Q: What is the target, and where does the binder sit on it?

A: The target is ErpA, an iron-sulfur cluster insertion protein from Buchnera aphidicola subsp. Acyrthosiphon pisum. The site combines a short helix with exposed hydrophobic side chains, a neighbouring acidic loop and the N-terminal segment.

Q: Here is the target sequence: MENAFKSHLQFTEKAIKKIKNLIEIEKNHDLKLRIYINGGGCSGFQYQFIFDTSINEDDIIITQSEVSLIIDPISLQYLYGGQIDYLENLEGSKFIVSNPNAKNTCGCGSSFSI

And here is the starting design, a 93-residue minibinder: GSEEGARAFLALLKANGVVLSPEEEAELSRRRQRFIRRNAERLRAIHGPASVALLMMFFMFLALQSLPVFKRMSEAERERLLRDFEEKRREIQ

Structure prediction before any mutation:
Amino acid sequence: MENAFKSHLQFTEKAIKKIKNLIEIEKNHDLKLRIYINGGGCSGFQYQFIFDTSINEDDIIITQSEVSLIIDPISLQYLYGGQIDYLENLEGSKFIVSNPNAKNTCGCGSSFSI
Amino acid sequence: GSEEGARAFLALLKANGVVLSPEEEAELSRRRQRFIRRNAERLRAIHGPASVALLMMFFMFLALQSLPVFKRMSEAERERLLRDFEEKRREIQ
């Protein structure tokens, strides 16, 4: 058991597929998806998705289906119990966080409150 | 804040029969202080001492998983500790 919280944050199949495609396009299989959450969004919290190869002290790495997420402990506490998804429609595409415990999110999916 | 969270986490360990060696206690304390220094700006943005305490409990549980005492625990003991940890966090929220 690598991390007791591993099962409390997951990718959807859509997110896994998109991450694999982006890694293949970049031709860099060391790329991992980093999630970072801070205050300051319209609903109080804002999350960002960044492809990164660097790992900082205290980062948690969550691997599912050969795709890796990098997340710091502060961000993981807010995402705990949630799901990383990928939304794609005719108007655009983006990674989102689906958190059943969030009380509010903005319409763009980049901010939330608890 | 941070001290309250650390105290609550240590009490949780005691209630579950988890005994840290002096070296393990020092390692947790060192990692907690280093984490606080590295994240000072983000921690100041967190509203309320209860929220800081919850974060500190969470961080210390993550740090515990690298210590020999946790590695010696059975899976059943680890699952019970996680359940009690989650229950305690819900009570503070």

What holds them together?

A: All structures and outcomes here are computed rather than measured, so any statement about binding is a prediction. Binder helix 2 pairs arginines with the target's E57, D58 and D72. Helix 3 lays hydrophobic side chains against the target's short helix and F5, while helix 5 also reaches F5 and Y80.

Q: How does F59Q, in binder helix 3, fare?

A: It ranks slightly better. The binder's F59 rests against the target's D58 and P73, whereas Q59 hydrogen-bonds to D58. Nearby, binder R31 gains contact with target E57 and binder F35 with D58, though binder R38 loses its packing against E57. A large nonpolar ring may be a poor neighbour for the acidic loop. This mutant becomes the template, the design on which further replacements are made.

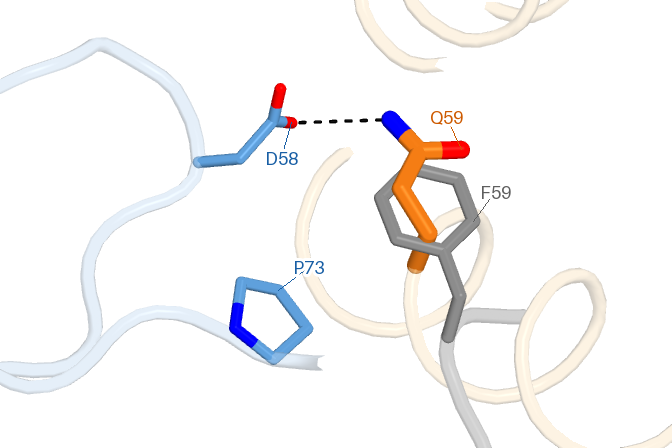
F59Q beside target D58 and P73, with the old side chain gray, the new one orange and target residues blue. In every panel, a dashed line is a polar contact in that particular model; some don't hold up in repeat predictions, and the text doesn't count them.

Q: What about F70Y, in helix 4?

A: It ranks about level with the template, which stays. The binder's F70 only grazes target M1, and Y70 only grazes target A4, so the added hydroxyl seems to have little to work with.

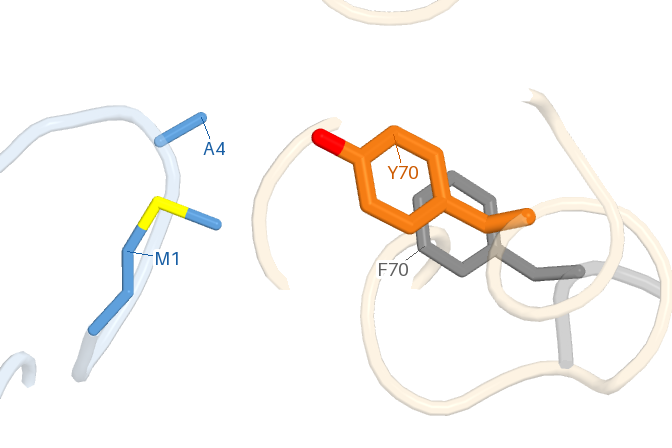
F70Y with target M1 and A4.

Q: What does S51Y do in helix 3?

A: It is predicted to be harmless but no help, and is not kept. The backbone hydrogen bond to target Q77 remains, and the ring adds contact with target Q77 and I114. The contacts don't explain why this extra packing brings no gain.

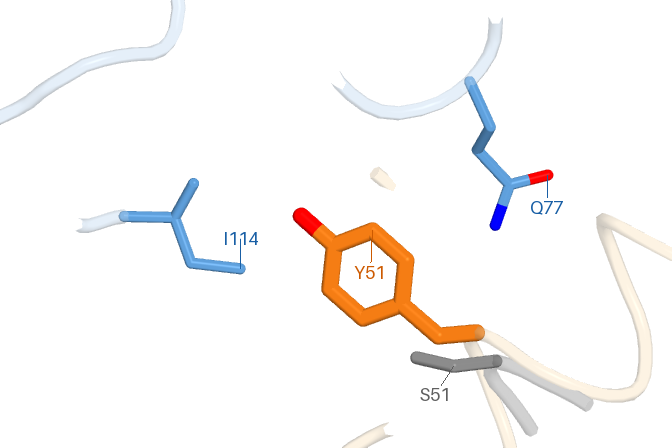
S51Y with target Q77 and I114.

Q: And E86W, in helix 5?

A: The ranking hardly moves, so E86 stays. The glutamate hydrogen-bonds to target Y80, while tryptophan lies against target F5, H8 and Y80 and hydrogen-bonds to H8 instead. The new contacts may simply offset the lost bond.

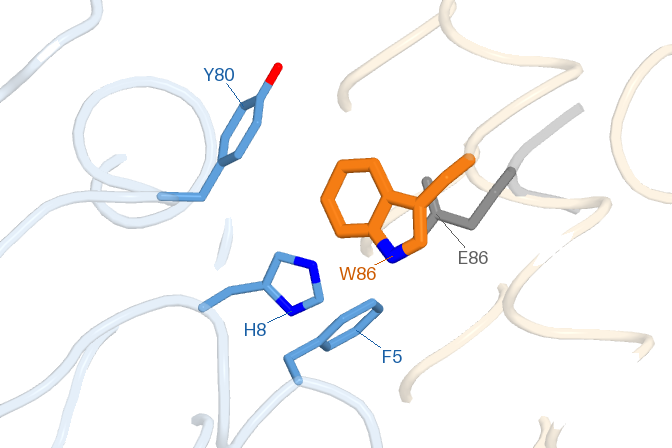
E86W with target F5, H8 and Y80.

Q: How does E75Y, in the same helix, compare?

A: It is expected neither to help nor to hurt, and the template is unchanged. The binder's E75 just brushes target M1, and tyrosine finds no lasting partner, which suggests a position outside the working interface.

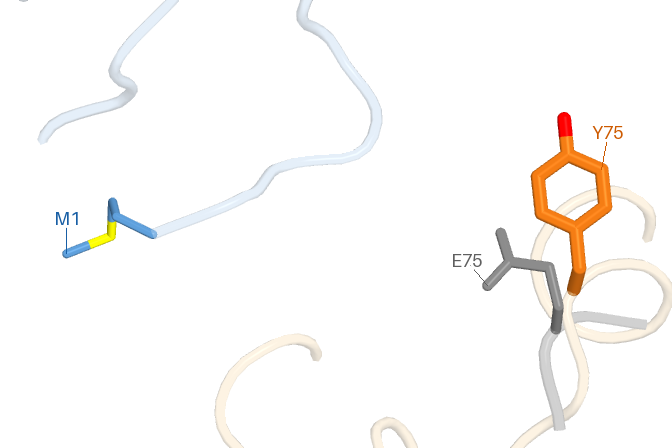
E75Y with target M1.

Q: What happens with L55A, in helix 3?

A: This mutant ranks better. Leucine touches the target's P73, I74 and Q77, while alanine keeps only I74. Binder Q59 now reaches P73, and the backbone bond from binder S51 to Q77 disappears. Leucine may crowd the target helix, whereas alanine, small and well suited to helices, could let the surfaces settle together. The template now carries F59Q/L55A.

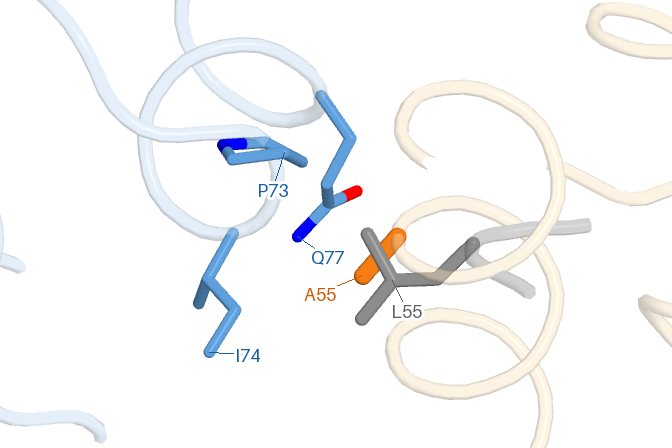
L55A with target P73, I74 and Q77.

Q: What about I46Y/Q59A, in the loop after helix 2 and in helix 3?

A: Together they rank about the same as the template and are not adopted. Binder I46 skims target I37, N38, G39 and Y78, and Y46 settles against G39. Binder A59 keeps contact with target P73 but gives up D58, hydrogen bond included. That bond may be dispensable, or the tyrosine may compensate; this pair cannot tell us which.

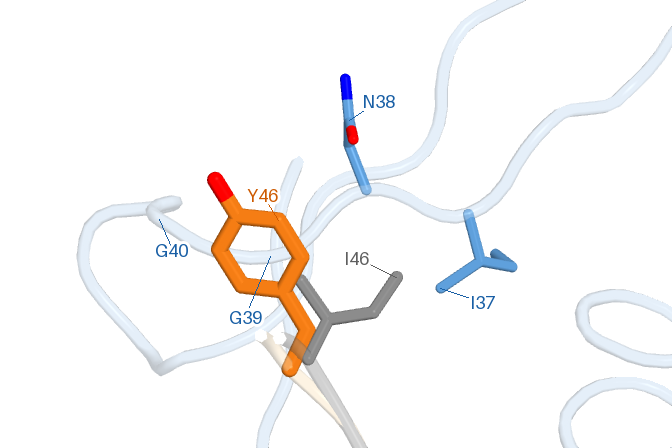
I46Y with target I37, N38, G39 and G40.

Q: How does K71Y, in helix 4, do?

A: It is predicted to be neutral, so K71 remains. Lysine has no stable target contact, and tyrosine reaches target M1. Elsewhere, binder R89 gains hydrogen bonds, while binder R38 loses its salt bridge to target E57 and binder R42 its bond to target Y36. These shifts may cancel.

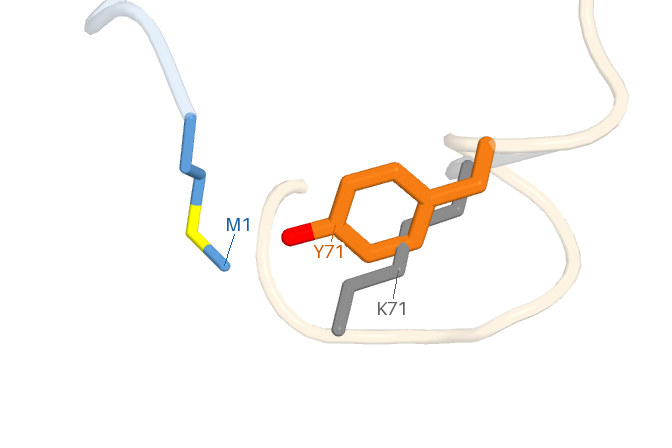
K71Y with target M1.

Q: And H47W/F58L, in the loop after helix 2 and in helix 3?

A: That pair is expected to hurt, and the template stands. Binder H47 hydrogen-bonds to target Y78; tryptophan loses that bond while spreading over target F45, Q77, Y78 and T105. Binder L58 touches the same target residues as F58: F5, P73, L76, Q77 and Y80. The binder also loses R38's salt bridge, Q65's bond to the target A4 backbone and L82's contact with F5. Leucine may fill the hydrophobic patch less fully than a ring does, but neither replacement can be blamed alone.

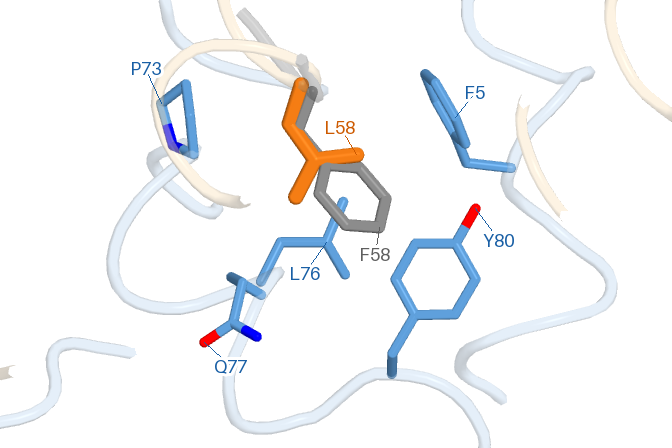
F58L with target F5, P73, L76, Q77 and Y80.

Q: What comes of combining the tyrosines as I46Y/S51Y?

A: The mutant ranks much like the template and is set aside. The binder's I46 and S51 make only glancing contact, whereas Y46 lies against target F45, I74 and Y78, and Y51 against target Y78 and I114. More aromatic surface along this edge appears to add little.

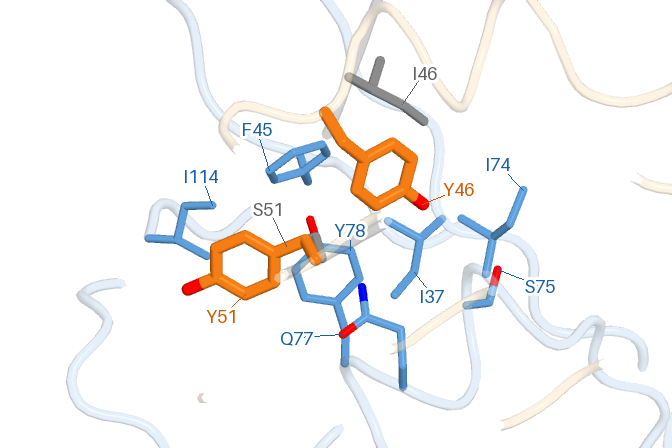
I46Y/S51Y with target I37, F45, I74, S75, Q77, Y78 and I114.

Q: What about S51E/L62N, both in helix 3?

A: The pair is predicted to be helpful. Binder E51 rests against target Y78, which serine only brushes. Binder L62 touches target D58 and I60; N62 keeps I60 and hydrogen-bonds to target N3 and the backbone of D58 and D59. Binder Q65 also gains a bond to N3. An amide plausibly satisfies polar groups that leucine can only cover, although neither replacement is tested alone. Both join the template.

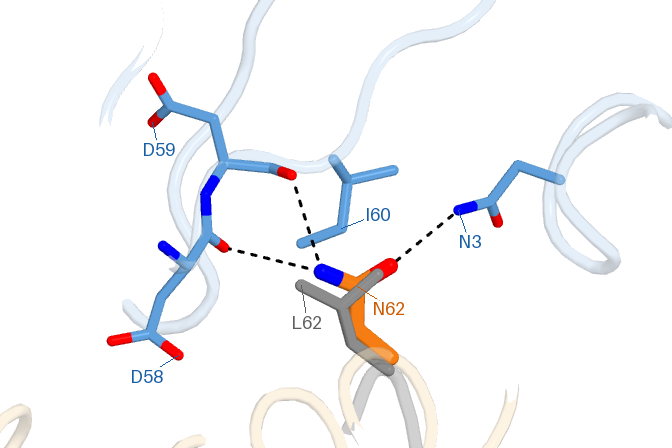
L62N with target N3, D58, D59 and I60.

Q: How does F58Y fare in that helix?

A: It makes no real difference to the ranking, so F58 stays. Tyrosine retains target F5, P73, L76 and Q77, and trades Y80 for H8, to which it hydrogen-bonds. Meanwhile binder N62 loses its bond to the target D58 backbone, and binder E86 its bond to Y80. The patch seems to accept either ring.

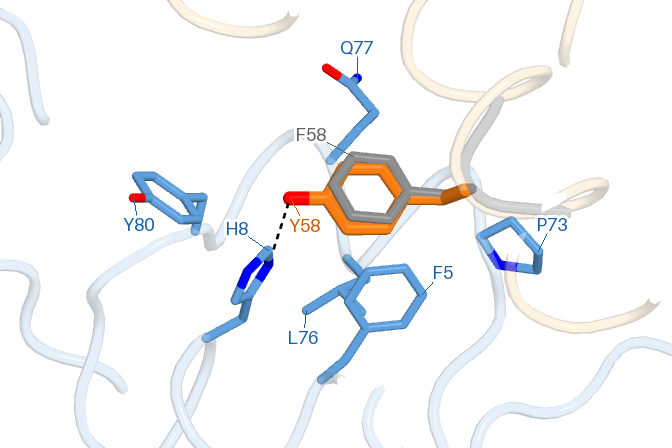
F58Y with target F5, H8, P73, L76, Q77 and Y80.

Q: And F61Y/E86D, in helices 3 and 5?

A: They are predicted to be harmless, with no gain to carry forward. Either ring at binder position 61 covers target A4 and F5. The shorter D86 still hydrogen-bonds to target H8 and Y80, though it no longer nestles against H8. Both replacements largely preserve the chemistry, which probably explains the tie.

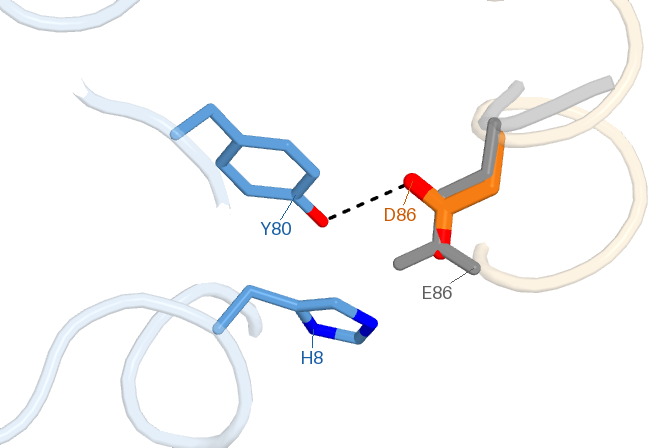
E86D with target H8 and Y80.

Q: What does F70Y do on the current template?

A: Again it ranks about the same and is left out. Here the binder's F70 does lean on target M1 from helix 4, while Y70 merely skims target A4. The M1 contact appears to matter little.

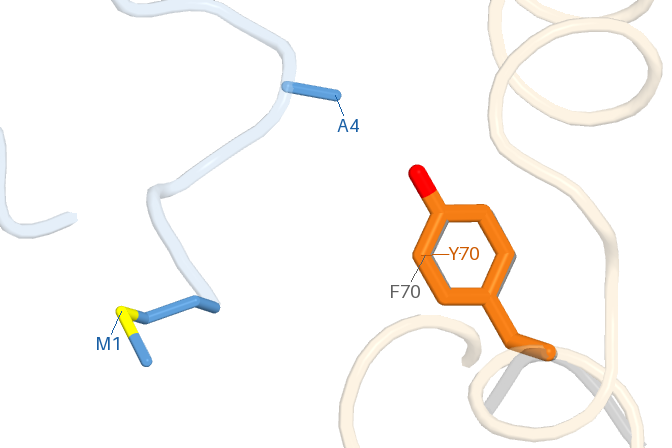
F70Y with target M1 and A4.

Q: What about L43Y, in helix 2?

A: No change is expected, and the template keeps L43. Leucine sits against target I74, which tyrosine hardly reaches, while binder H47 gains packing and a hydrogen bond with target Y78. The loss and gain may balance.

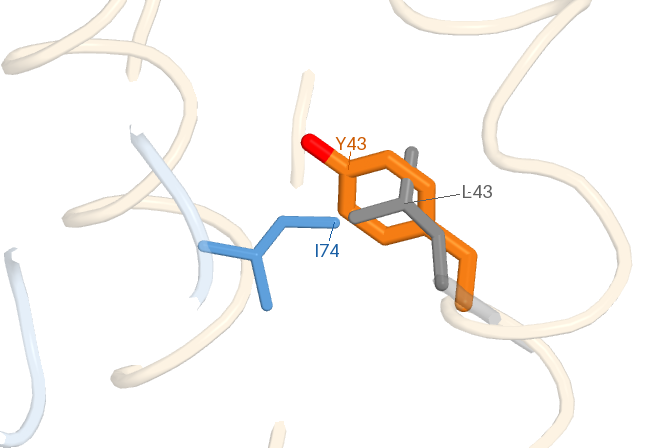
L43Y with target I74.

Q: Which design ranks best overall?

A: The one carrying S51E/L55A/F59Q/L62N. It ranks far better than the start, and its interface is predicted with confidence.

Its sequence is: GSEEGARAFLALLKANGVVLSPEEEAELSRRRQRFIRRNAERLRAIHGPAEVALAMMFQMFNALQSLPVFKRMSEAERERLLRDFEEKRREIQ

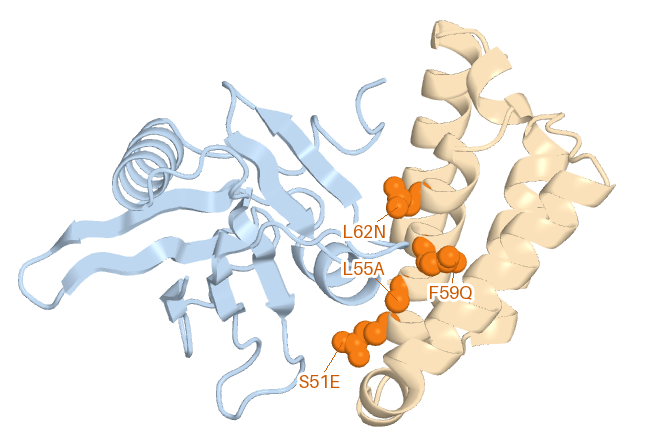
The whole final complex, with the target pale blue, the binder pale orange and side chains that differ from the start as orange spheres.

Q: So what does this target want from a binder?

A: The predictions favor a helix 3 matched to its neighbours in size and polarity. That means a small residue at 55 against target I74, and amides at 59 and 62 facing the acidic loop. The evidence at 59 is slight, and N62 is supported only together with E51. At 58 they favor keeping an aromatic ring, either phenylalanine or tyrosine, between target F5 and the short helix.

In the best model, binder R31, R34, R38 and R42 pair with the target's acids, and binder F35 covers target P73 and I74, though no mutant tests these positions. Binder F61, L82 and F85 surround target F5, and an acid at binder position 86 bonds to target H8 and Y80, although tryptophan there ranks similarly.

The predictions argue against leucine at 55, bulky nonpolar side chains beside the acidic loop, and the H47W/F58L combination. Tyrosines around the rim are tolerated, but even when they add contacts they are not expected to improve binding.